# Shaping a minibinder against a Cobetia TIGR02444 family protein

The target was a TIGR02444 family protein from Cobetia, or possibly one domain of it: MGAYSIGLWDYALSLYALPGEVGSAGNPQPTPDMMSTCLLLQDEAGLDVCELLWIHWLSAHGIALAASPTRLLEDVRDWQGWMTGMLRERRRQLKQELTTLPATQAPAAVQRMERLYQQLKACELSAEQETLAQLEELSPALSSAEGATGLRAPFAHVADPLQAFQQSLALLSGKTTLAVGDHPSARALRRLALARVPAGA

The starting design was an 87-residue minibinder: SEERKQRAQERVRELLDEAVETEDPDRAVALVEEADELYDSNNPDDDPSPRYLQILRLQLEAAGDDPERREIIRESVRSSERFRPGS

Predicted structure:
Amino acid sequence: MGAYSIGLWDYALSLYALPGEVGSAGNPQPTPDMMSTCLLLQDEAGLDVCELLWIHWLSAHGIALAASPTRLLEDVRDWQGWMTGMLRERRRQLKQELTTLPATQAPAAVQRMERLYQQLKACELSAEQETLAQLEELSPALSSAEGATGLRAPFAHVADPLQAFQQSLALLSGKTTLAVGDHPSARALRRLALARVPAGA
Amino acid sequence: SEERKQRAQERVRELLDEAVETEDPDRAVALVEEADELYDSNNPDDDPSPRYLQILRLQLEAAGDDPERREIIRESVRSSERFRPGS
């Protein structure tokens, strides 16, 4: 029974807790926090944040994708489509409706809809937590025993975390050159790829 | 209005600063929850800032009174440019 040093949900919270960097003389551009980095990738590059967190966590444990994960991820992606994606769409639509309501004309209705908005936010976050739990369950068992020479498809051992993350990302996104250049998405991917969660110290 | 949004952001920043300085874990969570509601009620845009506050609350709840985990979260909030003037 191999075990990861930390569960995926707790890993994601720890990754998000990594500090940003305020601009300085040696690095004049401020570095956004890791959550903003992941959301930029979702919004601008169409990458699924839960899957990014998953491969990042795997890479920290020396695991990468070595083949397309499409069949492996089929049920989790379906779950996200009809649950997380739908909740996010409804939350965003409700926010648009709230911005069009004349607050001076309907304060009680605004208040009721704001409470509904908070409930949708909470449900969306719970659905993301469930997605991470399902991704963790799909992940290979870690074993230090001699009987674990090969990981089941589509997983493989890759000792270097940066290489592991980049390899997995290429298979998830279908793009191997996404991080080239200096535009915001390329910088966000590079920053995420280099981020390291401390080992419980 | 833009003025309401700006005042709400300033108040949110004050709540976050208080949340990282308090020694009471339950008070820290409550301050972040207050910040989240205040921001949502006064920000017409759909942007990622509400998710930051949700995640911050969860980080604080998971850390509880563990001083090492709390300090990591405190440093993250102190270094964040979110809700600061000009952000």
């Amino acid at each position: 029974m191999g075990a990861y040093s930390i569960g995926l949900w707790d890993y994601a919270l720890s990754l998000y807790a990594l500090p940003g960097e305020v601009g300085s003389a040696g690095n004049p551009q401020p570095t956004p926090d890791m959550m903003s980095t992941c959301l930029l990738l979702q919004d601008e590059a169409g990458l699924d944040v839960c899957e990014l967190l998953w491969i990042h966590w795997l890479s920290a444990h020396g695991i990468a994708l070595a083949a397309s994960p499409t069949r492996l991820l089929e049920d989790v992606r379906d779950w996200q489509g009809w649950m997380t994606g739908m909740l996010r769409e409804r939350r965003r639509q409700l926010k648009q409706e709230l911005t069009t309501l004349p607050a001076t004309q309907a304060p009680a209705a605004v208040q009721r809809m704001e409470r509904l908005y908070q409930q949708l936010k909470a449900c969306e976050l719970s659905a993301e937590q469930e997605t991470l739990a399902q991704l963790e369950e799909l992940s290979p068992a870690l074993s230090s025993a001699e009987g674990a020479t090969g990981l089941r498809a589509p997983f493989a051992h890759v000792a270097d975390p940066l290489q592991a993350f980049q390899q997995s990302l290429a298979l998830l996104s279908g793009k191997t050159t996404l991080a080239v250049g200096d535009h915001p998405s390329a910088r966000a991917l590079r920053r995420l790829a280099l981020a390291r969660v401390p080992a419980g110290a | 209005s833009e003025e309401r949004k700006q005042r709400a952001q300033e108040r949110v920043r004050e709540l976050l600063d208080e949340a990282v300085e308090t020694e009471d874990p339950d008070r820290a969570v409550a301050l972040v929850e207050e910040a989240d509601e205040l921001y949502d009620s006064n920000n017409p845009d759909d942007d990622p800032s509400p998710r930051y506050l949700q995640i911050l609350r969860l980080q604080l709840e998971a850390a509880g009174d563990d001083p090492e985990r709390r300090e990591i979260i405190r440093e993250s909030v102190r270094s964040s440019e979110r809700f600061r003037p000009g952000s």

All structures and binding outcomes described here were computed, and none was measured in an experiment.

The site lay mostly on helices. In the starting model, the binder's helix 2 and the following loop faced a basic patch formed by target Arg91, Arg92, Lys95 and Lys121. Helix 3 crossed a hydrophobic surface that included target Trp9, Leu13, Tyr16, Met35 and Leu125. Helix 4 and the tail reached an edge around target Ala17 and Asp33. Each new design was made from the running best, initially the starting design, and compared with it.

## The basic patch and its surroundings

The first design carried Asp40→Ala, and its predicted effect was strongly unfavorable for binding. In helix 2, Asp40 had formed a salt bridge with target Lys121, hydrogen-bonded to target Gln118 and, through its backbone, to target Lys95, and rested against target Tyr117. Alanine kept no stable contact, and neighboring binder residues lost polar interactions. New contacts elsewhere did not compensate, suggesting that the carboxylate anchored this region.

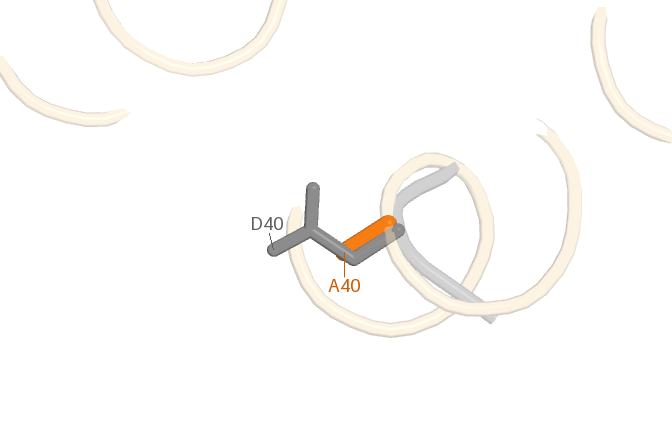
Asp40→Ala is shown with the old binder laid onto the new pose, the old side chain gray and the new one orange; target residues, blue in other close-ups, are too distant to appear. Each close-up shows one of several predicted models, with close polar atoms joined by dashes; some don't hold up in repeat predictions, and the text doesn't count them.

For the Asp40→Lys, Arg51→Leu and Arg82→Tyr variant, the predicted strength of binding shrank sharply. The binder could not be placed reliably, leaving only the old contacts as evidence. Arg51 in helix 3 had paired with target Glu124 and Glu128, and Arg82 in the tail with target Asp33. The substitutions removed those charges and put a positive one where target Lys121 might repel it.

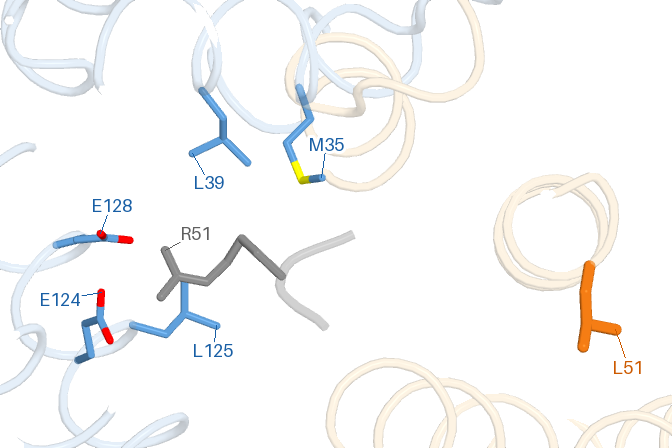
Arg51→Leu is laid onto the earlier pose beside target Met35, Glu124 and Glu128.

Where Asn43→Trp and Gln54→Tyr were made, modelled affinity fell steeply, again with no dependable binding orientation. The backbone of loop residue Asn43 had hydrogen-bonded to target Lys95, while Gln54 in helix 3 had bonded to the backbone of target Lys121 and touched target Leu125. Either aromatic ring may have been too bulky.

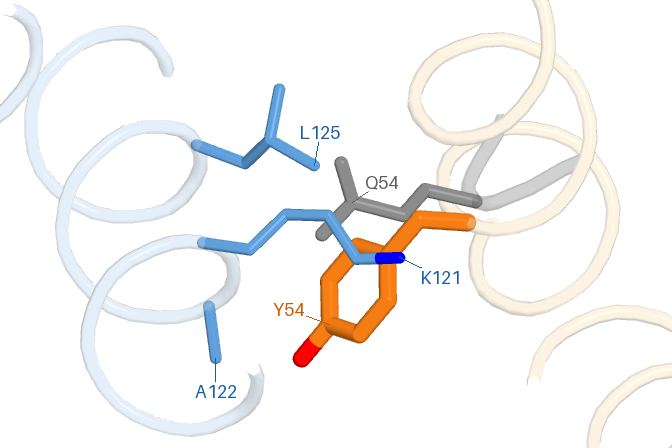
Gln54→Tyr is shown with target Lys121, Ala122 and Leu125.

When Asp40→Val, Asp46→Leu and Ile55→Met were applied, contact with the target was expected to weaken greatly. The arrangement of the complex became uncertain. Loop residue Asp46 had paired with target Arg91 and Arg92, and Ile55 in helix 3 had lain against target Tyr16 and Met35. Stripping acids from opposite the basic patch was a plausible cause, although the methionine could also have contributed.

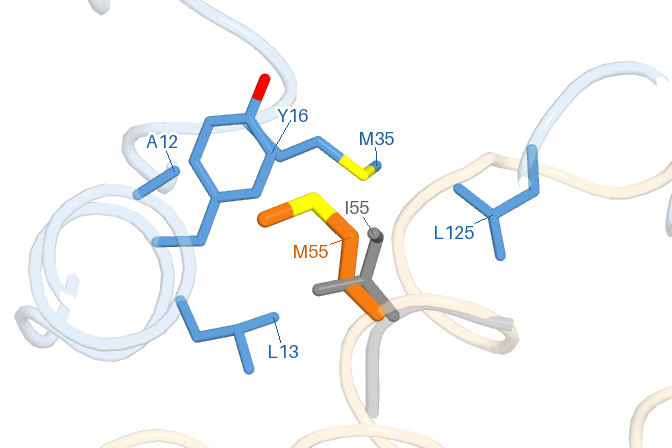
Ile55→Met is laid onto the earlier pose among target Leu13, Tyr16, Met35 and Leu125.

## The hydrophobic surface and its borders

The pair Ser76→Asp and Glu81→Arg was predicted to be unfavorable for binding. Ser76 in helix 4 had hydrogen-bonded to the backbone of target Ala17, whereas aspartate made no lasting contact. Tail position 81 only grazed target Val22 with either side chain, so the missing serine hydroxyl seemed the likelier explanation.

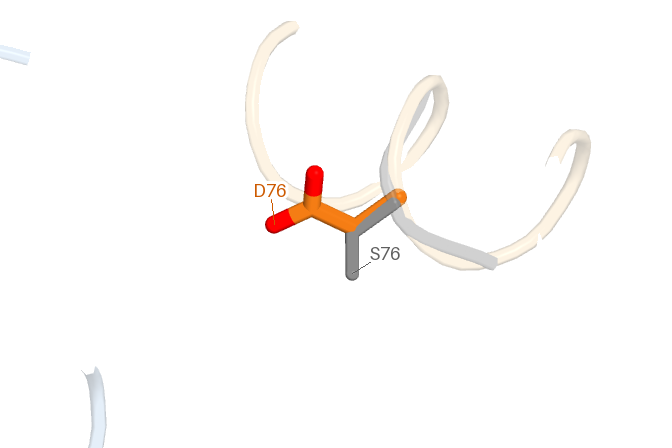
Ser76→Asp is shown with the old binder laid onto the new pose and no target residue near enough to draw.

For the Gln54→Glu and Arg82→Val variant, the computed strength of binding persisted at about the same level. Glu54 still lay against target Lys121 and Leu125 but lost the backbone hydrogen bond. Val82 gave up the salt bridge to target Asp33 and the hydrogen bond to target Ser36. The contacts did not explain why these losses cost so little, and the starting design remained the running best.

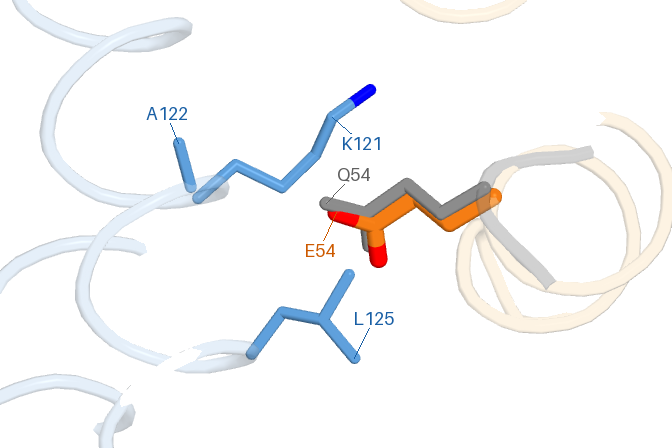
Gln54→Glu is shown beside target Lys121, Ala122 and Leu125.

Where Leu58→Ala was made, the binder's predicted affinity climbed, and the substitution was carried forward. In helix 3, leucine had touched target Trp9 and Leu125; alanine met target Leu13 instead. The smaller side chain may have let the helix settle more comfortably, even though binder Arg51 lost its salt bridge to target Glu124.

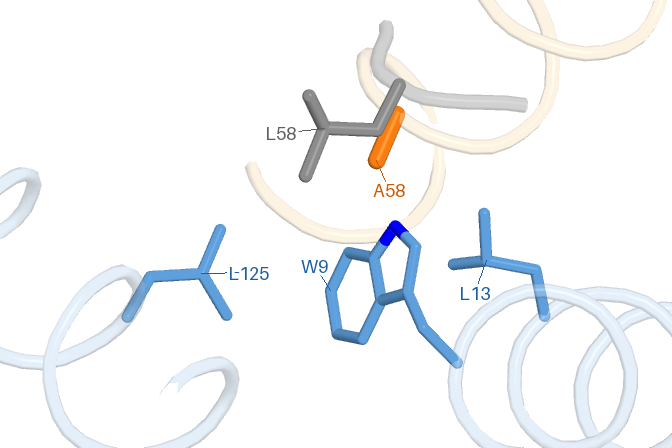
Leu58→Ala is shown with target Trp9, Leu13 and Leu125.

When Ile72→Ala and Ser79→Glu were applied to helix 4, binding was expected to weaken. Position 72 remained at the fringe of target Ala17. Glu79 gained packing against target Pro19, but binder Ala58 lost contact with target Leu13. A longer, charged residue at the edge may have disturbed the central fit.

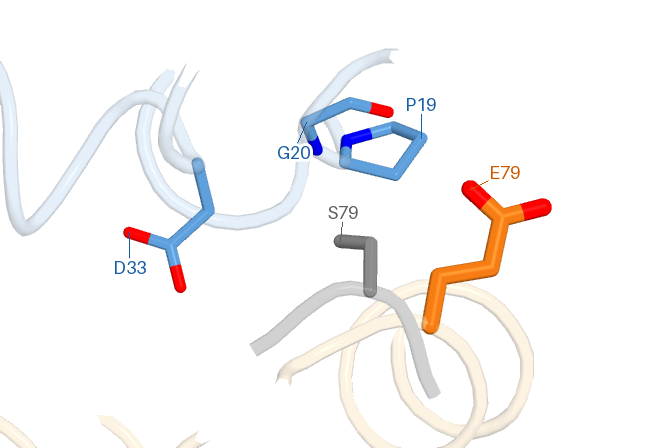
Ser79→Glu is shown near target Pro19, Gly20 and Asp33.

The combination of Asp40→Gln, Glu75→Leu and Ser79→Met had a strongly unfavorable predicted effect, and no trustworthy pose emerged. Positions 75 and 79 in helix 4 had only brushed the target loop around Pro19. Suspicion therefore fell on position 40, where glutamine could offer hydrogen bonds but no negative charge.

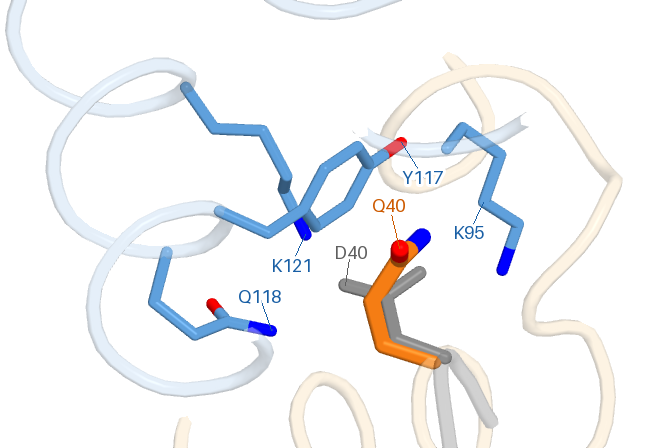
Asp40→Gln is laid onto the earlier pose beside target Lys95, Tyr117, Gln118 and Lys121.

## Helix 2 and the following loop

For the Glu37→Arg and Ser49→Asp variant, the predicted strength of binding grew, and both substitutions joined Ala58 in the running best. Position 37 in helix 2 touched target Gln118 before and after. In the loop, Asp49 rested against target Leu39, where serine had found no regular partner. That packing may have helped, as might a positive charge near target Glu114, but neither substitution was tested alone.

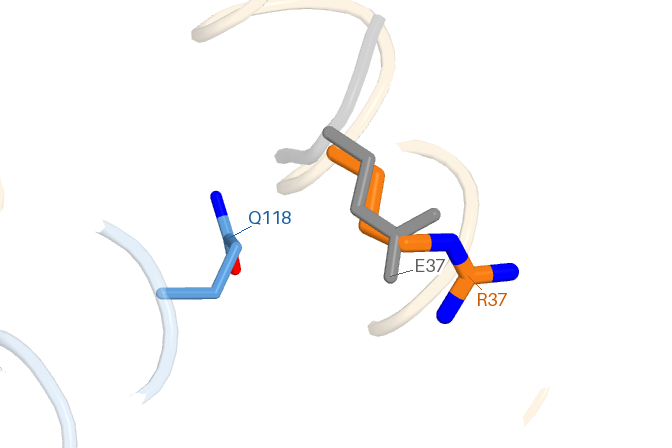
Glu37→Arg is shown beside target Gln118.

Where Arg37→Leu and Arg82→Lys were made, modelled affinity dropped. Leu37 lay against target Glu114 and Gln118, a polar setting for a hydrophobic group. Lys82 kept the positive charge but lost arginine's bonds to target Asp33 and Ser36. Since the earlier Val82 design had tolerated that loss, the tail alone was an incomplete explanation.

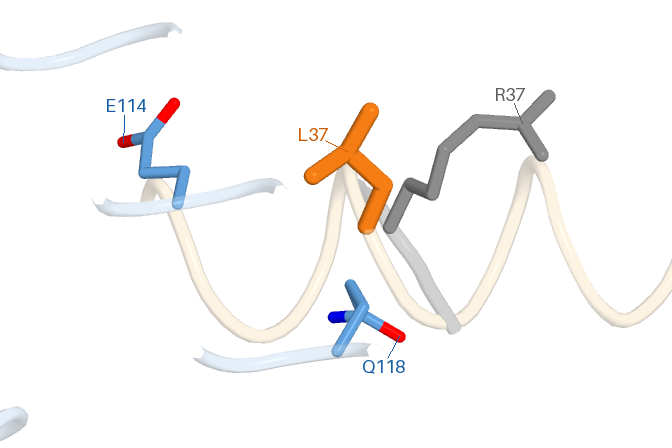
Arg37→Leu is shown with target Glu114 and Gln118.

When Asp36→Val, Ser41→Glu and Gln54→Glu were applied, the binder's hold was expected to weaken greatly. In helix 2, Val36 lost the salt bridge to target Lys121, and Glu41 brought a like charge close to target Glu114. Glu54 now paired with target Lys121, without rescuing the design. Its earlier appearance in a neutral design pointed toward the helix 2 substitutions.

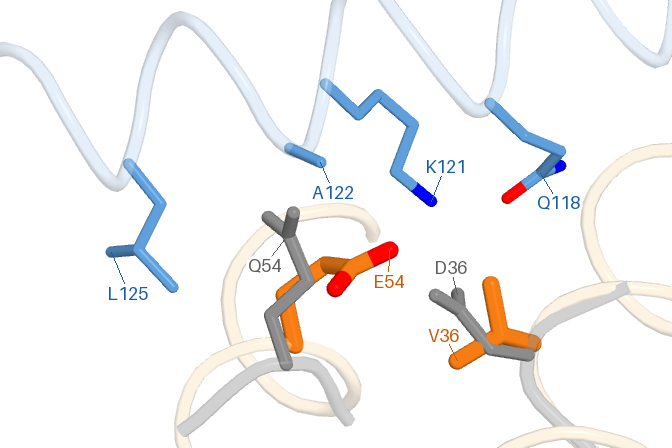
Gln54→Glu and Asp36→Val are shown with target Gln118, Lys121, Ala122 and Leu125.

## The rim near target Asp10 and contacts beyond it

Together, Leu16→Ile, Ala62→Arg and Arg78→Lys were predicted to be favorable for binding, and all were kept. In helix 3, Ala62 had scarcely reached target Leu13. Arginine packed against that residue and target Asp10, formed a salt bridge with the latter, and hydrogen-bonded to target Ser14 and the backbone of target Ala201. It probably supplied the gain, although indirect effects from positions 16 in helix 1 and 78 in helix 4, neither in sustained contact, could not be excluded.

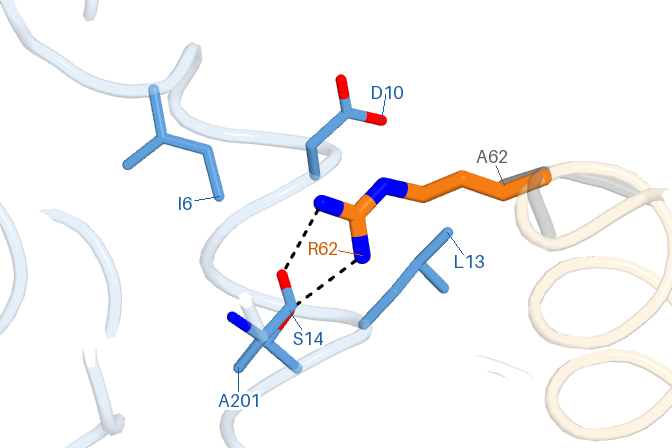
Ala62→Arg is shown among target Ile6, Asp10, Leu13, Ser14 and Ala201.

For the Pro48→Leu, Arg62→Phe and Glu68→Thr variant, the computed strength of binding shrank. Phe62 preserved packing against target Asp10 and Leu13 but none of arginine's polar bonds, suggesting that bulk was insufficient. Position 68 in helix 4 stayed off the interface. Replacing Pro48 may also have altered the loop, since binder Asp49 and Pro50 both lost interactions.

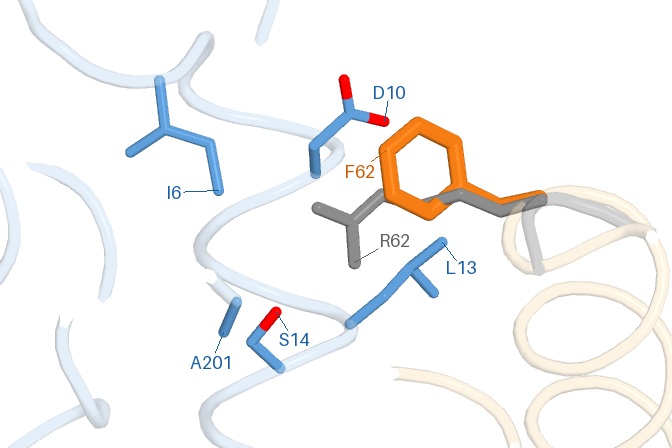
Arg62→Phe is shown with target Asp10, Leu13, Ser14 and Ala201.

Where Gln59→Tyr, Glu68→Leu and Arg69→Trp were made, predicted affinity declined. Leu68 gained packing against target Gly200, and nearby Trp69 against target Asp10 and Ala201. In helix 3, however, Tyr59 lost glutamine's hydrogen bond to the backbone of target Leu13, while binder Gln54, Ile55 and Ala58 each lost some packing. The added bulk apparently traded central fit for peripheral contact.

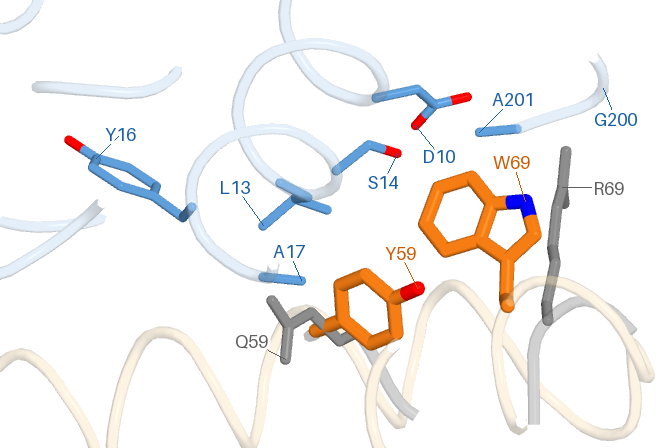
Gln59→Tyr and Arg69→Trp are shown with target Asp10, Leu13, Ala17 and Ala201.

When Asp40→Ser, Pro48→Arg and Arg62→Ala were applied, binding was expected to weaken severely. Ser40 hydrogen-bonded to target Gln118 and Lys121 but could not form a salt bridge, and Ala62 lost the polar network around target Asp10. A new salt bridge from binder Arg48 to target Asp43 was apparently too little compensation.

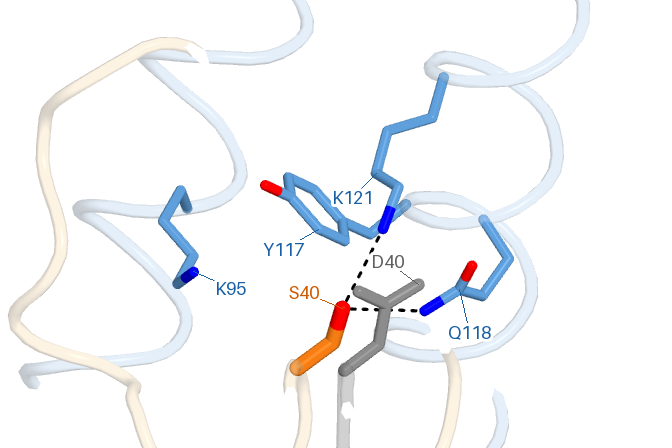
Asp40→Ser is shown beside target Lys95, Tyr117, Gln118 and Lys121.

## The whole interface

The best design overall combined Leu16→Ile, Glu37→Arg, Ser49→Asp, Leu58→Ala, Ala62→Arg and Arg78→Lys. It had a confidently modelled interface and was predicted to bind far better than the start.

Its sequence was: SEERKQRAQERVRELIDEAVETEDPDRAVALVEEADRLYDSNNPDDDPDPRYLQILRAQLERAGDDPERREIIRESVKSSERFRPGS

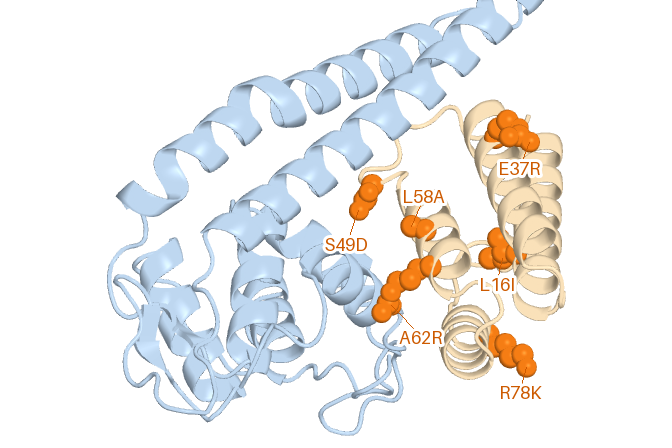
The final complex is shown with the target pale blue, the binder pale orange and the side chains that differ from the start as orange spheres.

At the basic patch, the predictions favored aspartates at binder positions 36 and 40, facing target Lys121. The evidence was firmest for Asp40: every design that replaced it fared far worse, including the single alanine substitution. Nearby, Arg37 and Asp49 were favored as a pair.

Along helix 3, they favored a small alanine at position 58 and, as part of a combined change, a long, positively charged arginine at 62 reaching target Asp10. The best design also retained Arg51 opposite target Glu128, hydrophobic packing through Tyr52 and Ile55, and hydrogen bonds to the target backbone from Gln54, Gln59 and Ser76.

The predictions disfavored designs with acids at binder positions 41, 76 or 79, or aromatic rings at 43, 54, 59 or 62, although each came with other substitutions. Across this site, matched charges and a close central fit appeared to count for more than added bulk.